# Nanobody variants against a bacterial protein tyrosine phosphatase

The target was a protein tyrosine phosphatase from a Flavobacteriales bacterium.

Target sequence: MLVMKKILILCTGNSCRSQMAEGWFNFFEPSYDVYSAGTHPDPLNEKAVFVMNESGVDISKNISNHVNEYIDYKFDYVITVCNNAEEKCPYFTFNAKRLHNSFVDPAKAKGNRTEQLLVYRTVRDEIRQYVKGLIDSL

Starting nanobody, numbered sequentially: EVQLLESGGGEVQPGGSLRLSCAASGFTLGIYSMHWYRQAPGKQREWVSTISYRGRTAYAESVKGRFTISRDNAKNTLYLQMSSLRAEDTAVYYCARLREGRGRGKVWGQGTLVTVKP

Here is the predicted structure of the unmutated complex.
């Protein structure tokens, strides 16, 4: 039987970037078993939900998890999407291949809602391209 | 069928101790990673502690050194020993297990209220 790839995507809050990445993984390659977590979790960000929904990807039921919930999970890959998460990634019991690609934190965007959403859309699309390219190379 | 039932909450003075229990039914607790969460009034549910299926433990920074997670596989029960309690520990405490299959969902108990008097 085909063994499903297990992937953990890690950022600080697990509210935006790692959630977008999880959504894109599930969209492009539903055969992977994809998880996301944070080193200091925050609630799922509604703007992230909104902009992903614009692209037809529903992350509205995703949850924010602490990375320490997964320290004994066997992952094939652990992907960090911000520099803080790369530095604070815990020691996992099972070795996983570590990958890293830092993205701007859209939650720090300034301006009114329209201006903030432009940043969220930009990050959404950058993450889309990263995930698509990664799946093609795995 | 899979069920989790928390107990042991109550009122306590600052600096006091409580032991929470989470009785599991419908599954063998010791082969799963088990978690404690809490939710203070008006706040979102937050992670407190994990004991992995292999027995590794981890704690939120706010409770490290004061709380101890453990389990008794013979009784199919998860525990949270809380000491040096503070007003900010007042919350409903939940135990949780990850749902089987692909996923992101958890099985939750109903919760048990811990109140630390000011």
């Amino acid at each position: 039987m085909l063994v499903m790839k297990k992937i953990l995507i890690l950022c600080t809050g697990n509210s935006c970037r790692s959630q977008m990445a999880e959504g894109w993984f599930n969209f492009f390659e539903p055969s992977y078993d994809v998880y996301s977590a944070g080193t200091h979790p925050d609630p799922l960000n509604e703007k992230a939900v909104f902009v992903m929904n614009e692209s037809g990807v529903d992350i509205s039921k995703n949850i924010s998890n602490h990375v320490n919930e997964y320290i004994d999970y066997k992952f094939d890959y652990v992907i960090t999407v911000c520099n803080n998460a790369e530095e604070k990634c815990p020691y996992f019991t099972f070795n996983a291949k570590r990958l890293h690609n830092s993205f701007v934190d859209p939650a720090k965007a300034k301006g009114n809602r329209t201006e903030q959403l432009l940043v969220y859309r930009t990050v959404r699309d950058e993450i889309r391209q990263y995930v698509k390219g990664l799946i093609d190379s795995l | 069928e899979v069920q989790l039932l928390e107990s042991g909450g109550g009122e306590v003075q600052p600096g006091g101790s409580l032991r929470l229990s989470c009785a599991a039914s419908g599954f063998t607790l010791g082969i799963y990673s088990m978690h404690w969460y809490r939710q203070a009034p008006g706040k979102q549910r937050e992670w407190v502690s994990t004991i992995s299926y292999r027995g590794r433990t981890a704690y939120a920074e706010s409770v490290k050194g004061r709380f101890t997670i453990s389990r008794d596989n013979a009784k199919n029960t998860l525990y949270l020993q809380m000491s040096s309690l503070r007003a900010e520990d007042t919350a409903v405490y939940y135990c949780a297990r990850l749902r089987e299959g692909r996923g992101r969902g958890k099985v939750w108990g109903q919760g048990t209220l811990v109140t630390v008097k000011p």

All structures and effects on binding were computational predictions, not measurements.

## Trial 1: H35→Y

Binder H35, in CDR1, rested against target E69. H35→Y was predicted to be unfavorable for binding, so the starting design remained the reference. No reliable pose emerged; the larger ring may have crowded the glutamate.

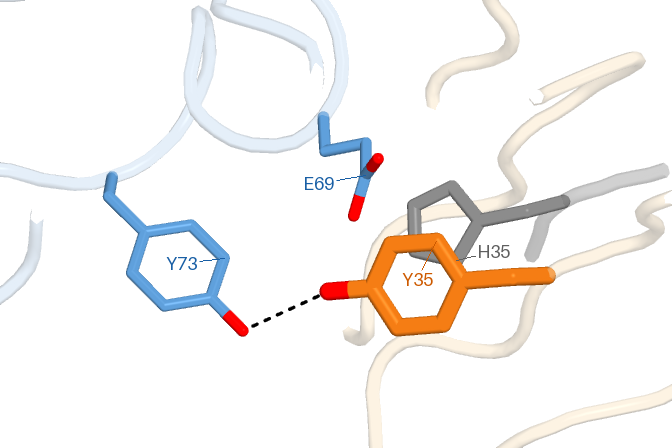
H35→Y near target E69 and Y73, with the old side chain gray, the new one orange and target residues blue. The close-ups each come from a single predicted structure, whose polar contacts are dashed; the text counts only contacts that most of the models share.

## Trial 2: R54→S

In CDR2, R54 lay against target D72. With R54→S, the binder was expected to bind less tightly, and the mutation was dropped. The variant could not be placed with confidence, but serine was plausibly too short to cover the aspartate.

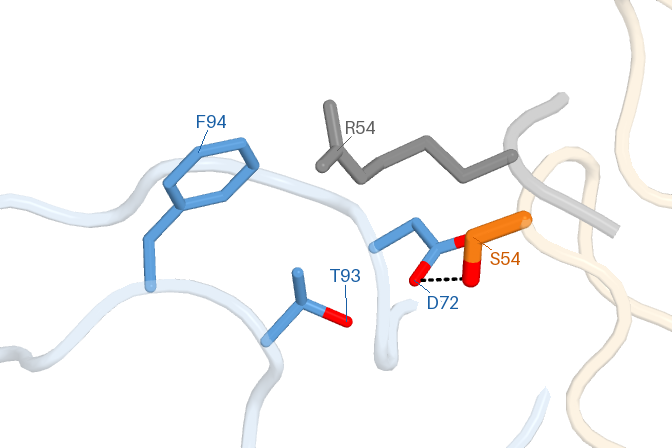
R54→S near target D72, T93 and F94.

## Trial 3: R54→K + G105→S

Binder R54 touched target D72, while G105 in CDR3 had no steady partner. Carrying both mutations, the modelled complex appeared more stable, and this variant became the reference.

Lysine kept the contact with target D72, and serine made no lasting contact. Binder R104 gained a salt bridge to target D33 and packing against target Y35, while binder R56 moved its hydrogen bond from target T93 to Y91. The benefit may have been indirect, and neither mutation could be credited alone.

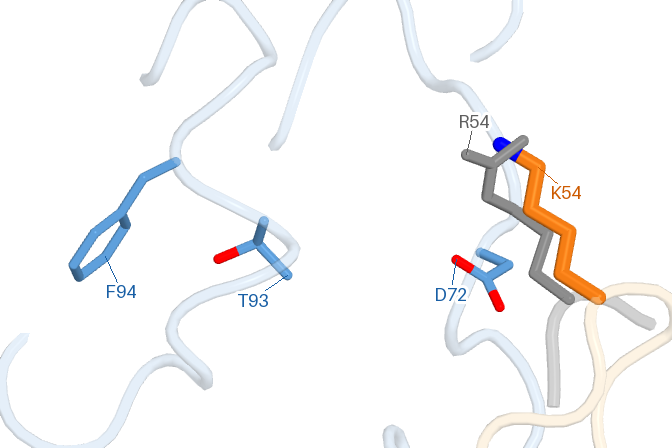
R54→K near target D72, T93 and F94.

## Trial 4: A58→L

A58 in CDR2 sat against target N68. After A58→L, the binder was predicted to bind more loosely, and the reference stood.

Leucine reached target I71 as well as N68, but binder T50 lost its packing against target E69, as did binder S52 against target I71 and D72. The added bulk may have cost its neighbors more than the new contacts repaid.

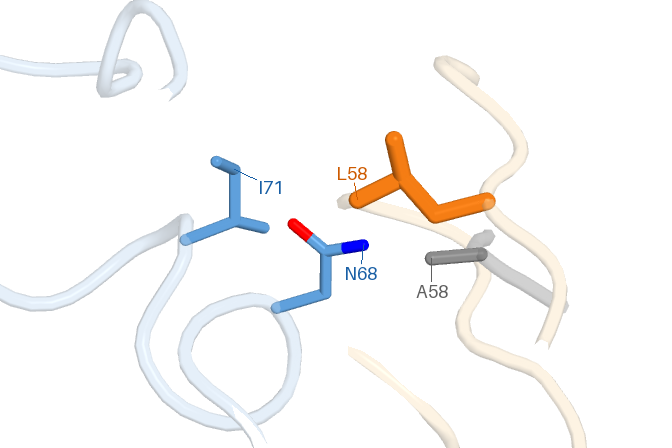
A58→L beside target N68 and I71.

## Trial 5: T50→G

T50 in CDR2 leaned on target E69. Placed in the reference, T50→G seemed strongly unfavorable to predicted binding and was discarded. No dependable pose was found. Removing the side chain probably left a gap beside the glutamate or loosened the binder's backbone.

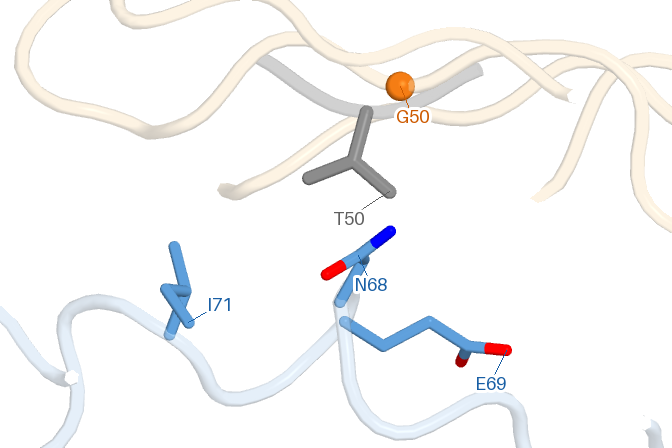
T50→G near target N68, E69 and I71.

## Trial 6: T50→S + Y53→F

Binder T50 touched target E69, while Y53 in CDR2 packed against target D72 and hydrogen-bonded to its backbone. Evaluated together, the mutations gave a much looser predicted binder than the reference, which stayed.

The binding geometry was uncertain. One mutation removed a methyl group and the other a hydroxyl, so lost packing, lost hydrogen bonding or both could have been responsible.

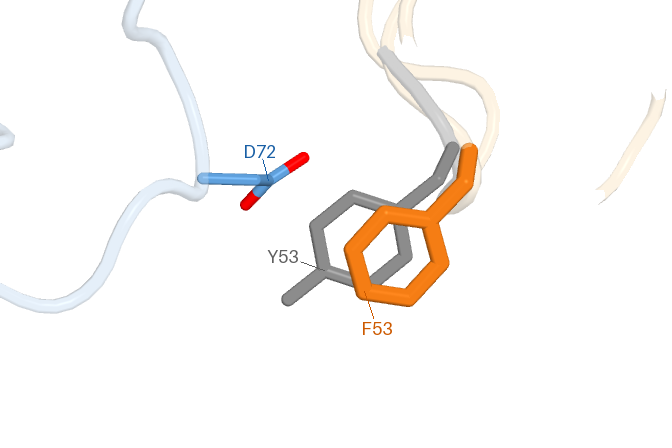
Y53→F beside target D72, with the variant laid onto the reference pose.

## Trial 7: K54→S + T57→K

Within CDR2, K54 contacted target D72 and T57 had no consistent contact. The pair was computed to be highly unfavorable for binding and was not kept. No trustworthy pose resulted. Serine at binder position 54 had already fared poorly alone, making it a likely contributor, though the new lysine may have added to the loss.

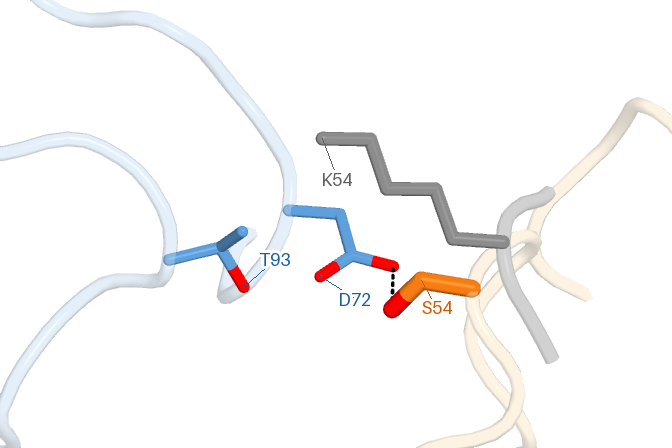
K54→S near target D72 and T93.

## Trial 8: S33→N

S33 in CDR1 only grazed target E69, I71 and Y73. With S33→N, the binder was expected to bind more tightly, and it became the reference.

Asparagine hydrogen-bonded to the backbone of target E69 and I71, where a helix gives way to a loop. Its longer amide side chain probably spanned a gap that serine could not. In CDR3, L98 gained contact with target Y70, and R99 replaced R104 as the partner of target D33 and V34.

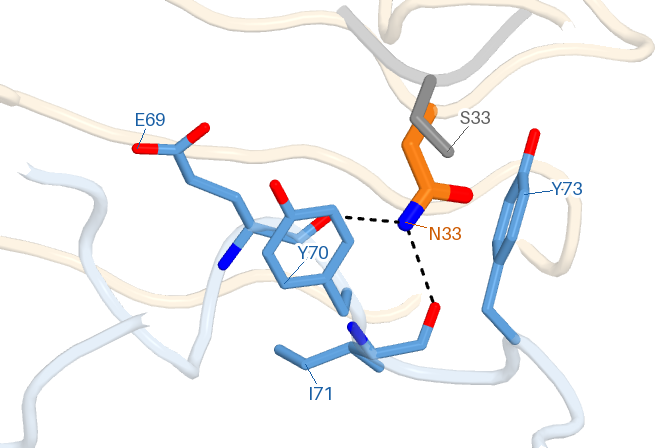
S33→N among target E69, Y70, I71 and Y73.

## Trial 9: N33→S + R102→L

Binder N33 held the target backbone at E69 and I71, while R102 in CDR3 packed against and hydrogen-bonded to target P30 and D33. With both mutations, the modelled complex appeared far less stable than the reference, which was retained.

The binder found no convincing placement. Undoing the asparagine probably explained part of the loss, and leucine could not have reproduced arginine's side-chain hydrogen bonding.

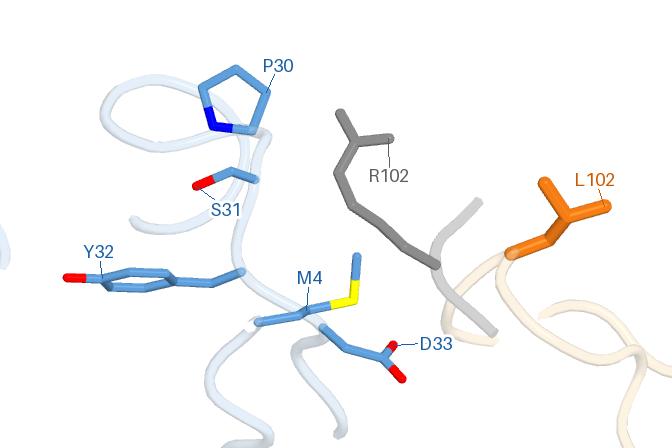
R102→L near target P30, S31, Y32 and D33, with the variant laid onto the reference pose.

## Trial 10: S52→R + K106→Y

S52 in CDR2 nestled against target I71 and D72, hydrogen-bonding to the latter. K106 in CDR3 made a hydrogen bond to target N65 and a salt bridge to target E69. After these mutations, predicted binding was much looser, and neither was carried forward.

The pose was unresolved. Arginine may have overfilled a snug site, and tyrosine lacked the charge for the salt bridge.

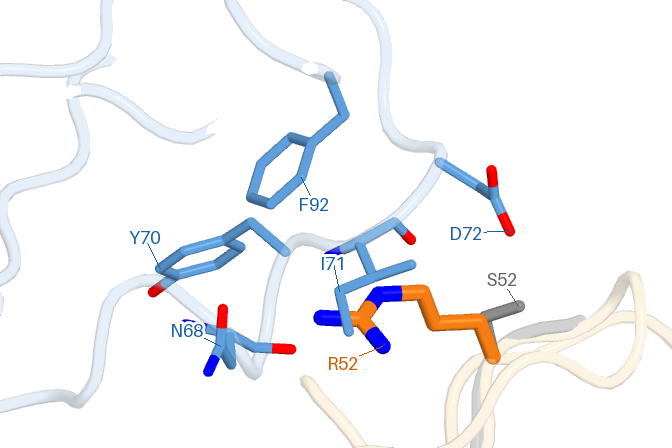
S52→R near target I71, D72 and F92, with the variant laid onto the reference pose.

## Trial 11: K54→H

Binder K54 lay against target D72. In the reference, K54→H seemed inconsequential for predicted binding, so lysine stayed.

Histidine preserved that packing, while binder R104 took target D33 and V34 back from binder R99. Since histidine is usually neutral, enough bulk to cover the aspartate probably mattered more than a full positive charge.

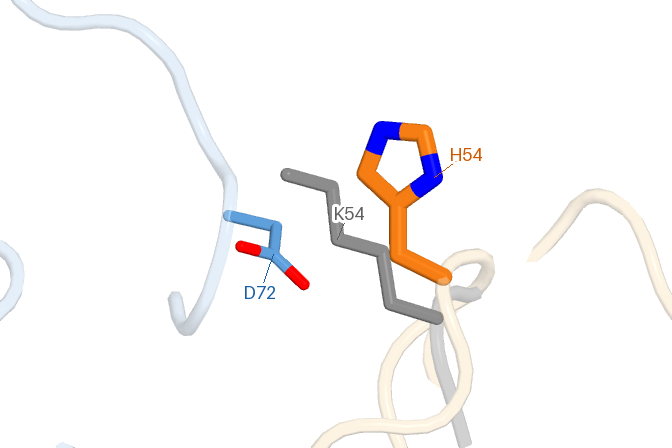
K54→H beside target D72.

## Trial 12: S52→P + Y53→K

Binder S52 and Y53 both touched and hydrogen-bonded to target D72. Assessed as a pair, the mutations produced a looser predicted binder, leaving the reference unchanged.

The pose shifted. Proline still touched target I71 and D72 but lacked serine's hydrogen bond, while lysine engaged target D72 only through its own backbone. Binder N33 also lost its bond to target I71. Giving up both the hydroxyl and the aromatic ring likely unsettled the fit around this loop.

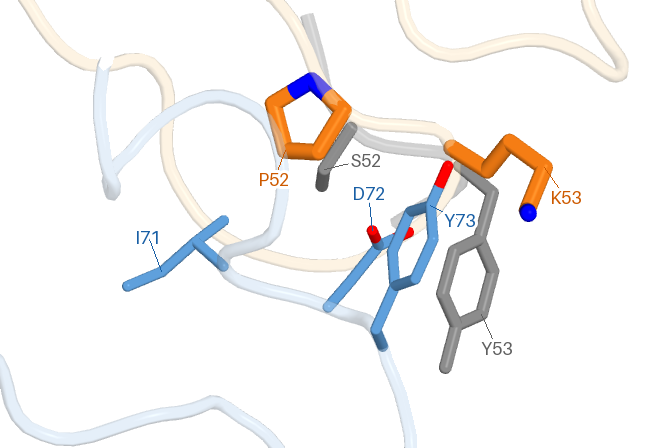
S52→P + Y53→K near target I71, D72 and Y73.

## Trial 13: A58→L + L98→P

Binder A58 touched target N68, and L98 in CDR3 lay against target Y70 and Y73. The combination was predicted to be favorable for binding and became the reference.

Leucine now packed against target N68, I71 and F92, and proline against target E69. The backbones of binder R99 and G101 gained hydrogen bonds to target Y73 and Y35, respectively, and framework Y37 bonded to the backbone of target H66. Proline may have shaped CDR3 so that leucine fitted the hydrophobic patch. However, binder N33 had also arrived since trial 4, and proline was never tried alone.

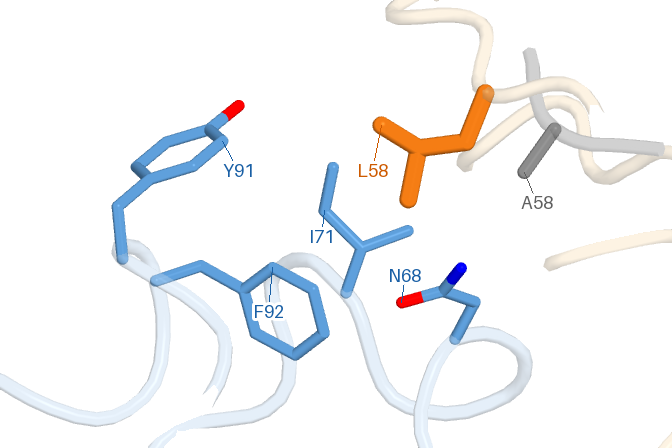
A58→L near target N68, I71, Y91 and F92.

## Trial 14: H35→G + T50→N

Binder H35 rested on target E69, while binder T50 by now only brushed target N68, E69 and I71. With both mutations, the binder was expected to bind about as tightly, so the reference held.

Glycine made no steady contact and binder Y37 lost its packing against target E69, but asparagine settled against that glutamate. The gain may have offset the losses.

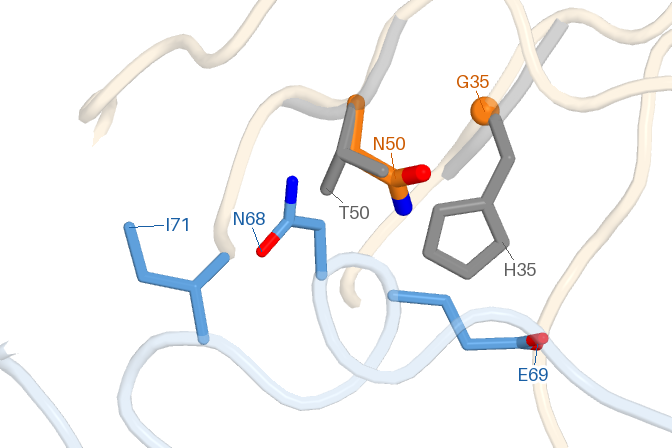
H35→G + T50→N near target N68, E69 and I71.

## Trial 15: Y53→K + R99→D

Binder Y53 held target D72. Binder R99 formed a salt bridge to target D33, hydrogen-bonded to target V34 and Y73, and lay against target Y35. Carrying this pair, the computed complex appeared less stable, and the variant was set aside.

Lysine scarcely reached target D72, and aspartate had no lasting partner, plausibly because target D33 repelled it. Binder R104 stepped in at target D33 and V34, perhaps softening the loss.

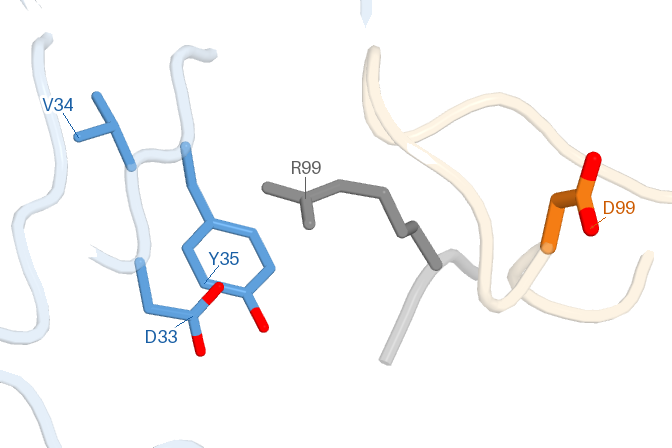
R99→D near target D33, V34 and Y35.

## Trial 16: N33→L + K106→T

Binder N33 bonded to the backbone of target E69 and I71, while binder K106 engaged target I63, N65 and E69. After the two mutations, the binder was predicted to bind far more loosely, and both were dropped.

No clear pose formed. Leucine could not supply the amide's hydrogen bonds, nor threonine the salt bridge, so two polar anchors were probably lost together.

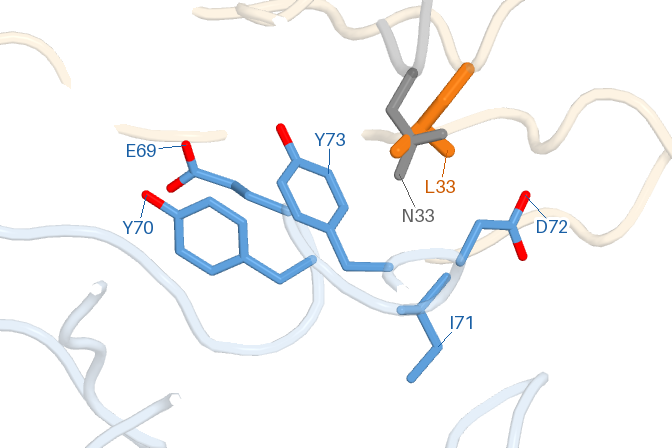
N33→L near target E69, I71 and Y73.

## Trial 17: R99→E

Binder R99 tied CDR3 to the target strand at D33, V34 and Y35. Introduced into the reference, R99→E seemed strongly unfavorable to predicted binding and was rejected.

Glutamate made no stable contact, and binder N33 and Y37 lost hydrogen bonds to the backbone of target I71 and H66, respectively. Reversing the charge opposite target D33 likely disturbed the wider interface.

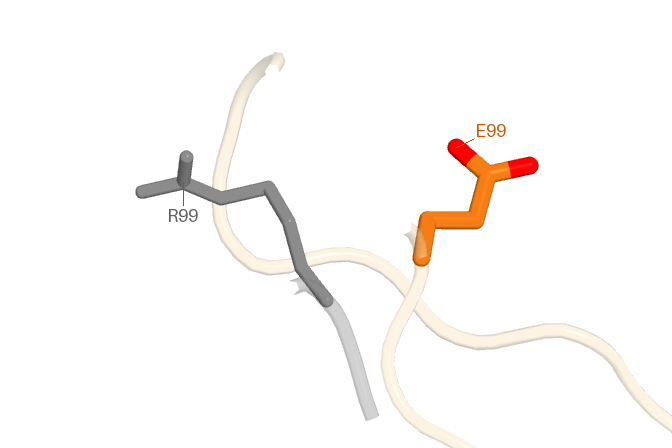
R99→E, with the old binder laid onto the new pose and no target residue close enough to draw.

## What this target wants from a binder

The best design came from trial 13 and carried S33→N + R54→K + A58→L + L98→P + G105→S. It ranked far above the start in predicted binding, with a confidently modelled interface.

Final sequence: EVQLLESGGGEVQPGGSLRLSCAASGFTLGIYNMHWYRQAPGKQREWVSTISYKGRTLYAESVKGRFTISRDNAKNTLYLQMSSLRAEDTAVYYCARPREGRGRSKVWGQGTLVTVKP

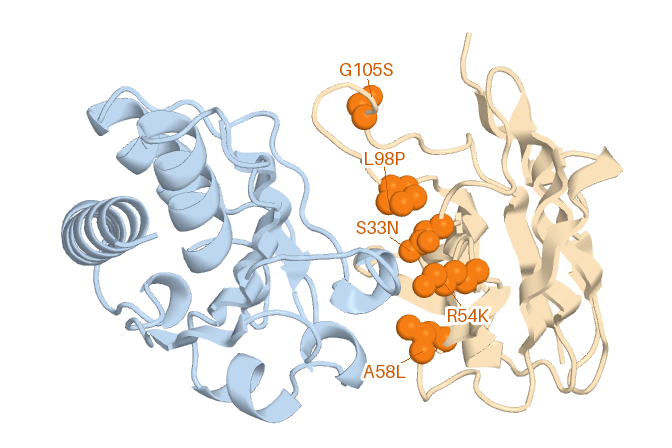
The final complex, with the target pale blue, the binder pale orange and side chains that differ from the start as orange spheres.

The predictions favored a binder built around the target's acidic E69, D72 and D33. Around target E69, that meant asparagine at binder position 33 to reach the backbone, with binder Y37 supplying hydrogen bonds and K106 a salt bridge. Target D72 was best served by a small hydroxyl side chain at binder position 52, tyrosine at 53, and lysine or histidine at 54. Target D33 favored an arginine from CDR3, here R99.

Binder L58 against target I71 and F92 was favored only in the design that also had binder P98 and N33. The preferences at binder positions 52, 53, 102 and 106 came from paired mutations and were less certain.

On the binder, the predictions argued against acidic residues at 99, serine at 54, tyrosine at 35 and glycine at 50, and against giving up the polar contacts of N33, R102 and K106.